# Nanobody substitutions at the interface with immunity protein 8

The target is immunity protein 8 of a polymorphic toxin system from Streptosporangiaceae.

Target sequence: MSSFRWPDLEDGHGVADPAHACELLEMYVGPQSEPGEERFQLTVCTPSALAERLHHHPVLIGRHWLFVPELRPAEVGRWLSDRIAVLEAATWSELAAKIGRIGEWEFEDWLGGPEE

Starting nanobody, numbered sequentially along the chain: QVQLVESGGGLVQPGGSLRLSCAASGFTKLNFTDYAVGWFRQAPGQGLEAVAAISWNEKTVYYADSVKGRFTISRDNSKNTLYLQMNSLRAEDTAVYYCAAKPRGTSAKDHPTFYWGQGTLVTVSS

Backbone model:
Amino acid sequence: MSSFRWPDLEDGHGVADPAHACELLEMYVGPQSEPGEERFQLTVCTPSALAERLHHHPVLIGRHWLFVPELRPAEVGRWLSDRIAVLEAATWSELAAKIGRIGEWEFEDWLGGPEE
Amino acid sequence: QVQLVESGGGLVQPGGSLRLSCAASGFTKLNFTDYAVGWFRQAPGQGLEAVAAISWNEKTVYYADSVKGRFTISRDNSKNTLYLQMNSLRAEDTAVYYCAAKPRGTSAKDHPTFYWGQGTLVTVSS
């Protein structure tokens, strides 16, 4: 089960220009619709917004980015839900490690990250 | 300017127990639940070792192999406090124990850094 939160869009205005956007996404993934799911983060970005960021940061490490031609939060959520739904693992910890290839896991860099 | 203050350290016999506390304060834009929190330790002459961590919602806990089954991490989000219950203590658990907190990422920031307490000394005397 997964749910999504867009912290910088919660003022009610939404995405001003879907063709030029770069937003933080919080992804909550757990074994059912239980509260207390594990938290992952990623940056969802259009090519034009990435180009603008590279003007100010000539080198960006591209870990935990999701690139889209237009930023449409509902479509991003559906794609991520579908992608997570096909992941298989014997334990919850192993599943979290696989999700960590997409989004930055809350405990990345603590105790060896999702793979430990 | 988040601040973390550890307490509960001291001298204890092998096989004994201690409970460490970490009080967090100074939140402005984020809440305590926006932080992953945990305990690190540093024994004399050794590097920093991650001991235990607990997720924002308390559902997931992680322990170093050396402390599994003996230590229990918990957090009280209503009191902005992190705990470490240490049972069956051994001489090798002697270290300075640090509370650590790592915030969730913000827009455009790649690498959130840890906030650290000043540490509390645990001595297990054989």

All structures and effects on binding are a computational model's estimates, presumably reasonable but not measured.

## CDR2 and CDR3 contacts

Round 1 applies N57Y/D110N to the starting nanobody, the initial baseline. In CDR2, N57 hydrogen-bonds to the backbone of target E37, while D110 in CDR3 has no stable partner. The predicted effect on binding is unfavorable, and the baseline stands. The variant cannot be placed reliably on the target, so contacts offer no explanation.

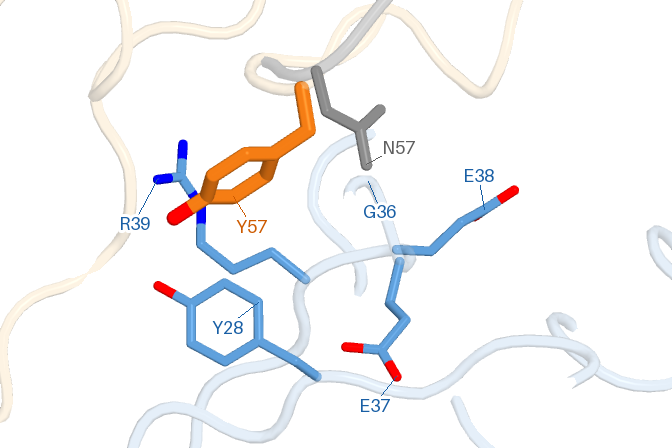
N57Y overlaid on the earlier pose near target G36, E37 and E38, with the old side chain gray, the new one orange and target residues blue. Each close-up shows one of several predicted models, with close polar atoms joined by dashes; the text counts only contacts that most of the models share.

Round 2 tests G105R in CDR3, where the glycine backbone hydrogen-bonds to target Q41. The substitution boosts predicted affinity and joins the baseline. R105 keeps that bond, lies against target L24 and Q41, and hydrogen-bonds to T43. The long polar side chain probably helps by engaging strand surface that glycine leaves uncovered.

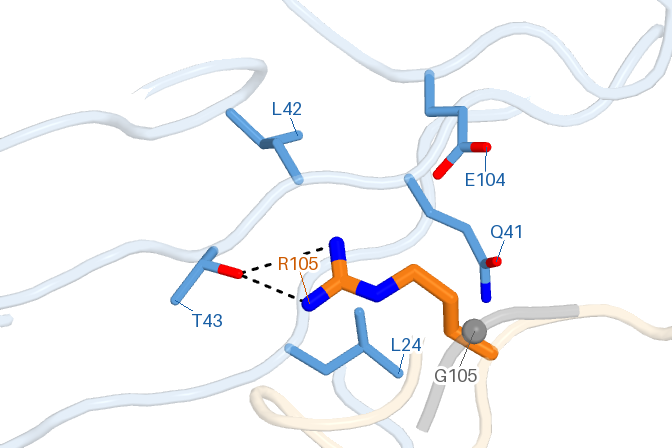
G105R with target L24, Q41, T43 and E104.

Round 3 introduces R105L, replacing the arginine that contacts target L24, Q41 and T43. In silico, this looks like a downgrade, and R105 stays. No reliable pose emerges, although leucine's inability to form side-chain hydrogen bonds may matter.

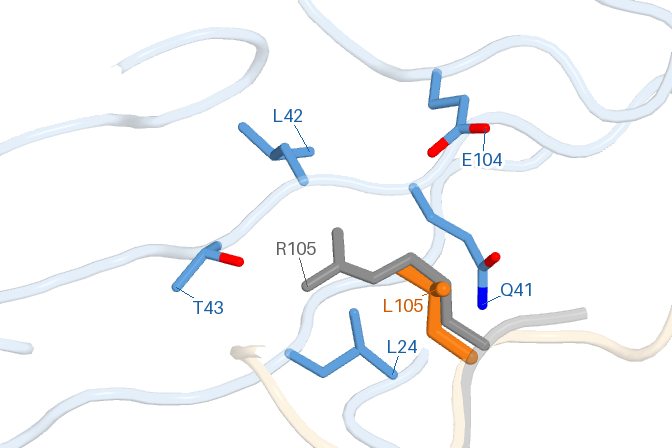
R105L with target L24, Q41 and T43.

Round 4 tests A53L in CDR2, where alanine rests on target F107 and W110. The computed effect is neutral, and A53 stays. Leucine also reaches target L111, but binder K102 and F114 lose contact with target D109, possibly offsetting the extra packing.

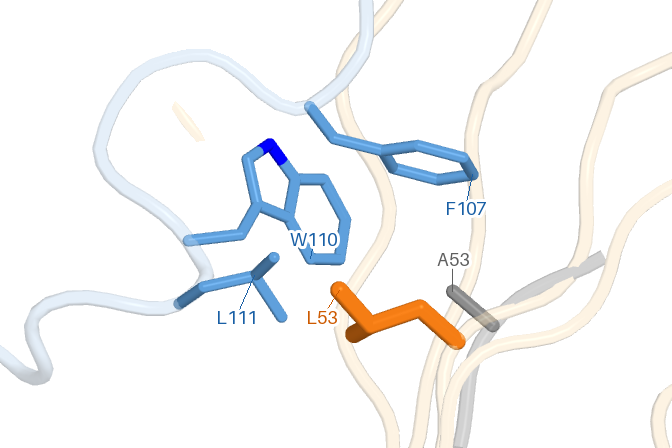
A53L with target F107, W110 and L111.

## The target's acidic loop and strand surface

Round 5 combines T60R/A108P. T60 in CDR2 touches target E38, and A108 in CDR3 touches target C22. The pair raises predicted affinity and is carried forward. R60 forms salt bridges with target E34 and E38, packs against P31 and G36, and hydrogen-bonds to the P35 backbone. Binder P108 nestles among target C22, L24, T43, R53 and W65. Charge complementarity and a stiffer, better-packed CDR3 are both plausible causes, but neither is isolated.

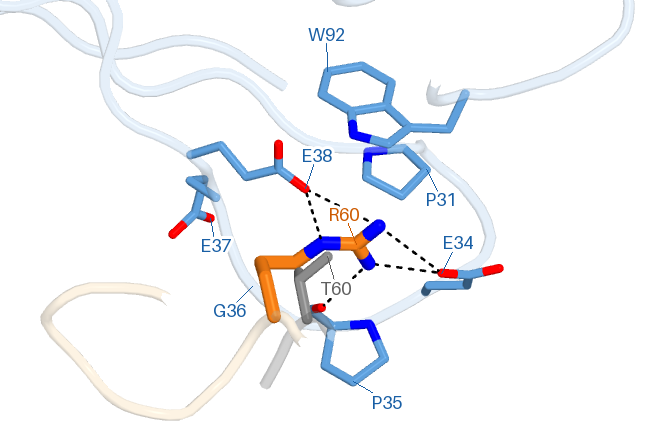
T60R with target P31, E34, P35, G36 and E38.

Round 6 tests P112S at a CDR3 proline that only grazes target E104. The modelled result is essentially a tie, leaving the baseline unchanged. Serine is equally peripheral, which may explain the tolerance.

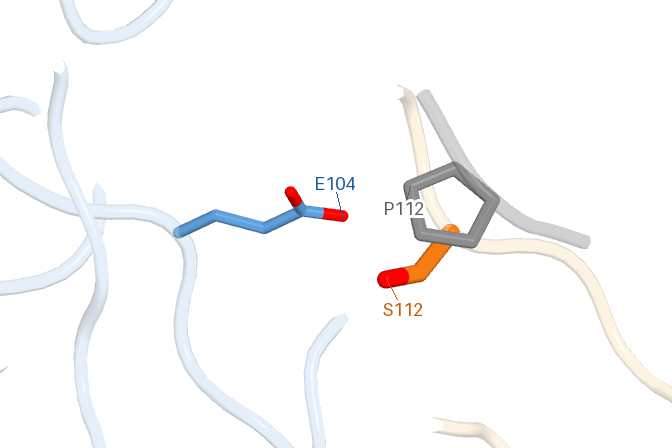
P112S beside target E104.

Round 7 introduces R60N/R105Q, replacing arginines that engage the target's P31–E38 loop and its Q41 and T43, respectively. The predicted effect is negligible, and both arginines stay. N60 hydrogen-bonds to target E38, while Q105 holds target Q41 and bonds to E104. Neutral polar contacts apparently can compensate for the lost salt bridges.

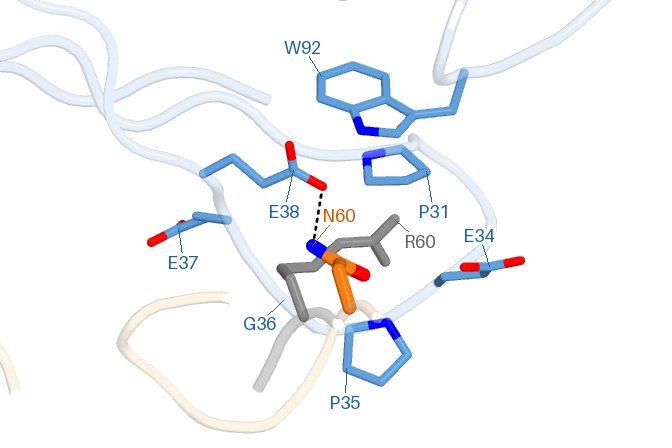
R60N with target E34, G36 and E38.

Round 8 tests K59Y/P112T. K59 in CDR2 lies against target G36, and P112 skims target E104. The substitutions leave predicted affinity about level and are not kept. Y59 adds packing with target P35, and T112 has no persistent contact, suggesting little to gain at these edges.

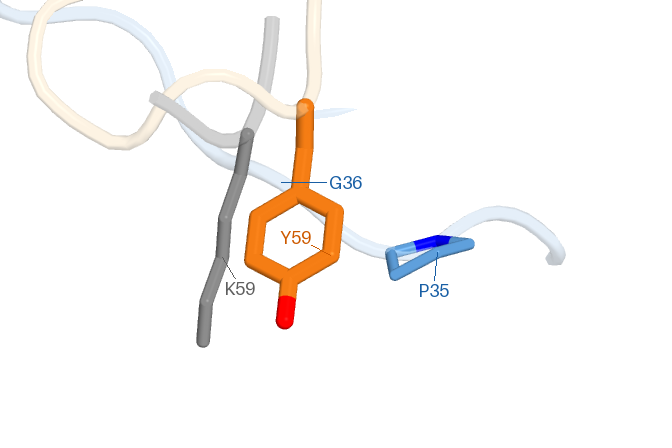
K59Y with target P35 and G36.

## CDR3 near target L24 and R39

Round 9 combines R60K/R104W. R60 spans the target's acidic loop, while R104 in CDR3 pairs with target E26 but abuts the like-charged R39. In silico, the variant looks equivalent, and the baseline holds. The pose shifts, with K60 touching only target G36 and W104 spreading over target E26, R39, F40, Q41 and E106. Gains at one site may balance losses at the other.

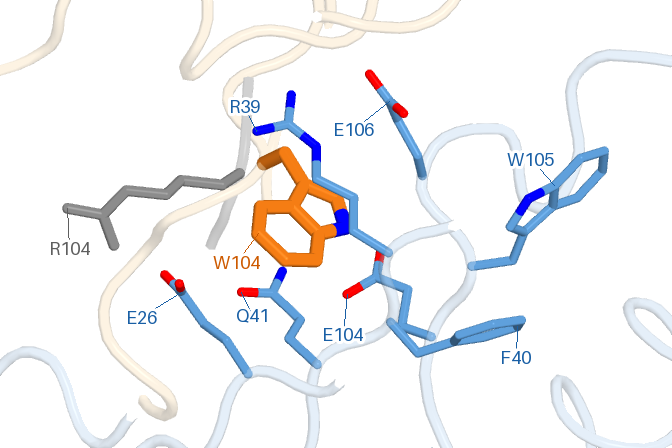
R104W with target E26, R39, Q41 and E106.

Round 10 applies T106V/S107F to CDR3 residues that both brush target L24. The computed effect on binding is neutral, and neither is adopted. V106 has no steady partner, while F107 meets target R53, L60 and W65. Rearrangement nearby may cancel that gain, as binder R104 changes partners and P108 leaves target C22.

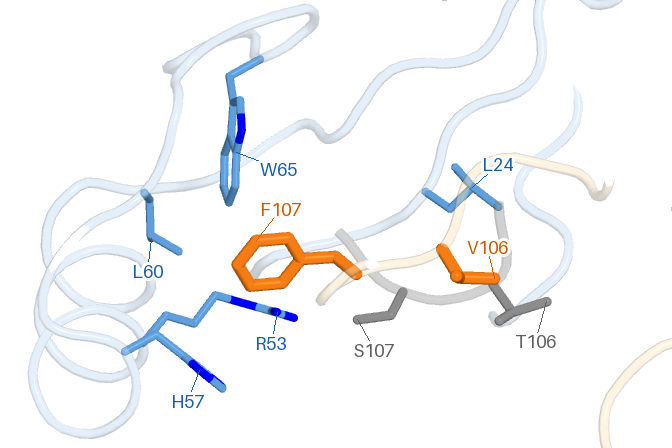
T106V/S107F with target L24, R53, L60 and W65.

Round 11 tests R104D/T106F, replacing the arginine beside target E26 and R39 and the threonine near target L24. The pair compromises predicted affinity and is dropped. D104 forms a salt bridge with target R39 but approaches the acidic E106. Binder F106 meets target E104, and P108 loses target C22 and L24. Charge repulsion or the lost packing could be responsible.

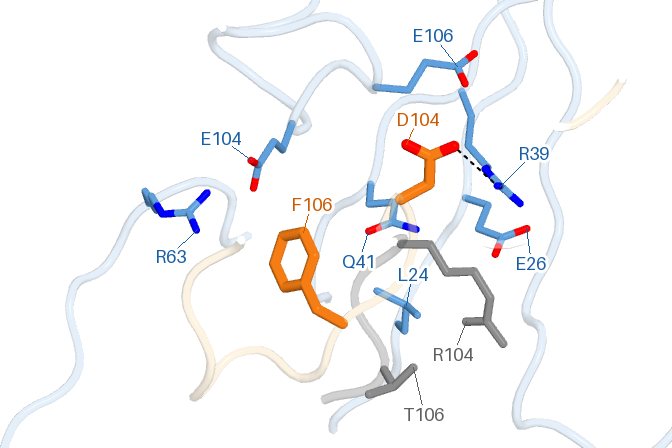
R104D/T106F with target L24, R39, E104 and E106.

Round 12 makes the single substitution R104L at the same site beside target E26 and R39. Computationally, this is an upgrade, and it enters the baseline. L104 packs against target R39 and Q41. Because this patch carries both charges, a moderately sized neutral residue probably avoids the repulsion that arginine and aspartate each encounter.

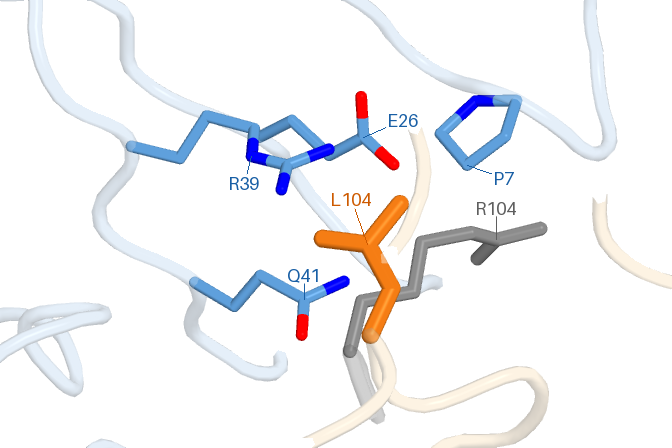
R104L with target E26, R39 and Q41.

## CDR2 around target E37

Round 13 introduces N57S/R60F. N57 now lacks a stable contact, while R60 pairs with target E34 and E38. The predicted effect is unfavorable, and the baseline stands. S57 scarcely reaches target E37. F60 covers the target loop and W92 without salt bridges, and binder Y62 loses its hydrogen bond to target W92. An apolar ring may suit this acidic site poorly, though its effect is not isolated.

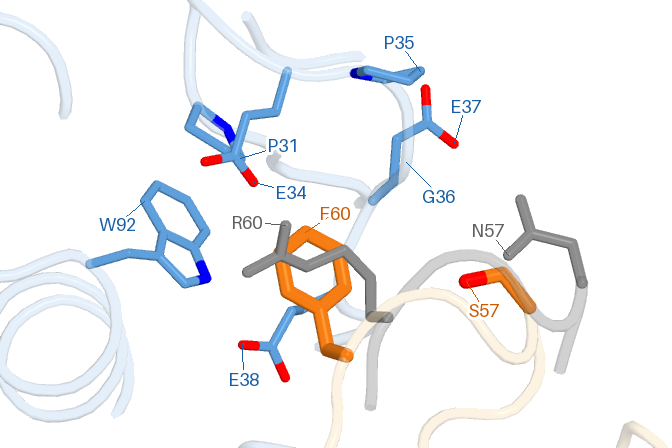
N57S/R60F with target E34, E37, E38 and W92.

Round 14 tests W56Y/P112S. W56 in CDR2 leans on target Y28 and R39, while P112 has no steady partner. The pair improves predicted affinity and is carried forward. Y56 preserves the packing and hydrogen-bonds to target E37, and S112 grazes target E104. Since P112S alone is neutral on an earlier baseline, the tyrosine is the likelier contributor.

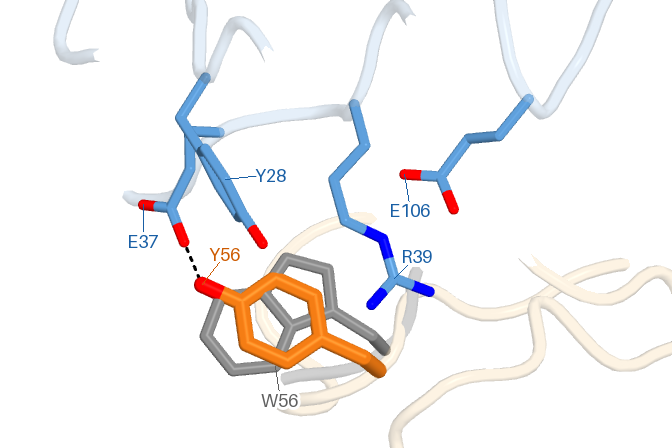
W56Y with target Y28, E37 and R39.

## The surfaces around target C22 and R39

Round 15 combines Y56H/K109F. Y56 contacts target Y28, E37 and R39, and K109 in CDR3 hydrogen-bonds to target H57. In silico, this is a large downgrade, and it is discarded. H56 retains only target R39, while F109 settles against target C22, R53 and W65. The reduced contact at position 56 is a plausible cause, but either substitution could contribute.

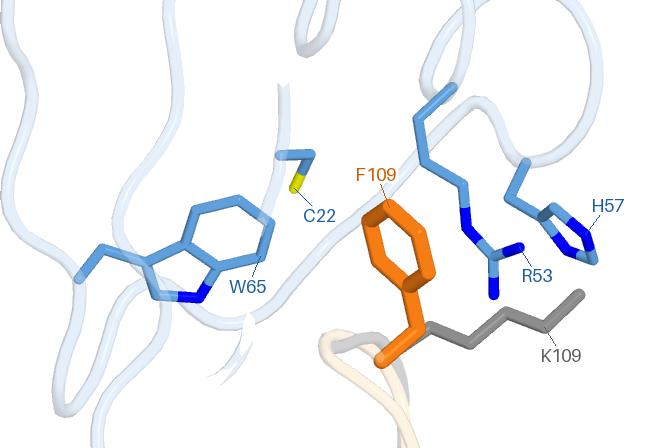
K109F with target C22, R53, H57 and W65.

Round 16 tests K109Y/F114L in CDR3, where K109 contacts target H57 and F114 now has no stable contact. The predicted effect is favorable, and both join the baseline. Y109 packs against target C22, R53 and W65, and L114 against target D109 and W110. Either patch may supply the gain. F109 reaches the same partners in round 15, so those contacts alone do not guarantee improvement.

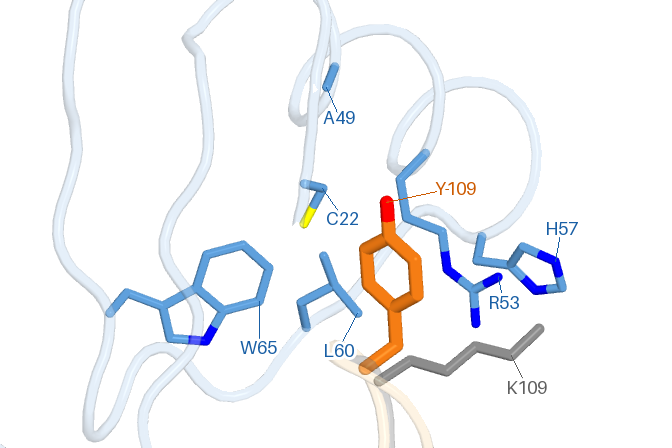
K109Y with target C22, R53, H57 and W65.

Round 17 introduces D34I/P108W. D34 in CDR1 lightly touches target R39, while P108 rests on target C22, E23 and T43, with a backbone hydrogen bond to T43. The pair sharply lowers predicted affinity and is rejected. The pose shifts: the I34 backbone bonds to target Q41, W108 moves to target E108, D109 and W110, and binder R60 loses target E34. Tryptophan may be too bulky for the proline's site, although D34I could share responsibility.

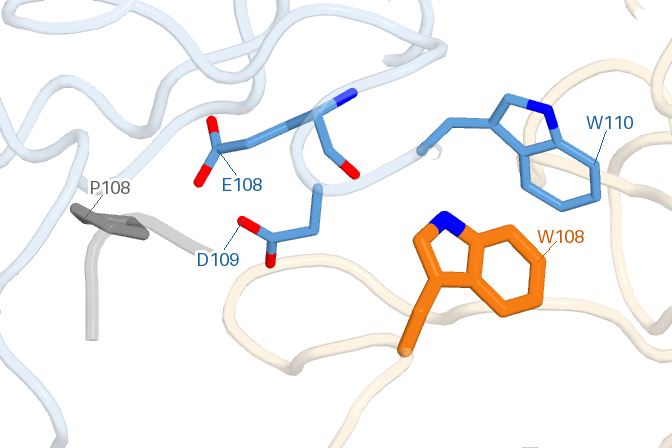
P108W near target E108, D109 and W110, with the old binder overlaid on the new pose.

## The whole interface

The best design comes from round 16 and carries W56Y/T60R/R104L/G105R/A108P/K109Y/P112S/F114L. It is predicted to bind far better than the starting nanobody, with a confidently modelled interface.

Final sequence: QVQLVESGGGLVQPGGSLRLSCAASGFTKLNFTDYAVGWFRQAPGQGLEAVAAISYNEKRVYYADSVKGRFTISRDNSKNTLYLQMNSLRAEDTAVYYCAAKPLRTSPYDHSTLYWGQGTLVTVSS

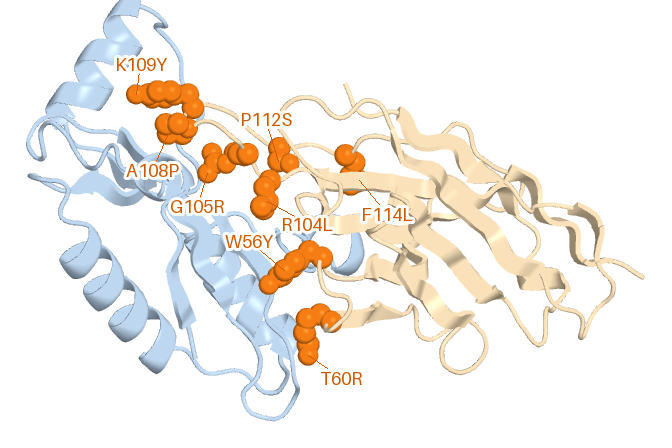
The final complex, with the target pale blue, the binder pale orange and side chains that differ from the start as orange spheres.

The predictions favor a binder that covers target F107, W110 and L111 with small and hydrophobic residues, here A36, F40, A50, A53, S55, Y62 and L114. Alongside them, binder K102 offers a positive charge to target E104, E108 and D109. In CDR2, they favor tyrosine at 56 against target Y28 and R39, and a polar residue at 60 facing the acidic loop. Arginine engages that loop most fully, though its salt bridges do not appear essential.

In CDR3, the favored pattern is neutral leucine at 104 beside target R39, a long hydrogen-bonding side chain at 105 over target Q41, and compact proline at 108 with tyrosine at 109 around target C22. The predictions argue against charge at 104 and leucine at 105. Less certainly, because the evidence comes from paired substitutions, they also disfavor histidine at 56, tyrosine at 57, phenylalanine at 60 and tryptophan at 108. Extra bulk that merely trades one contact for another brings little expected benefit.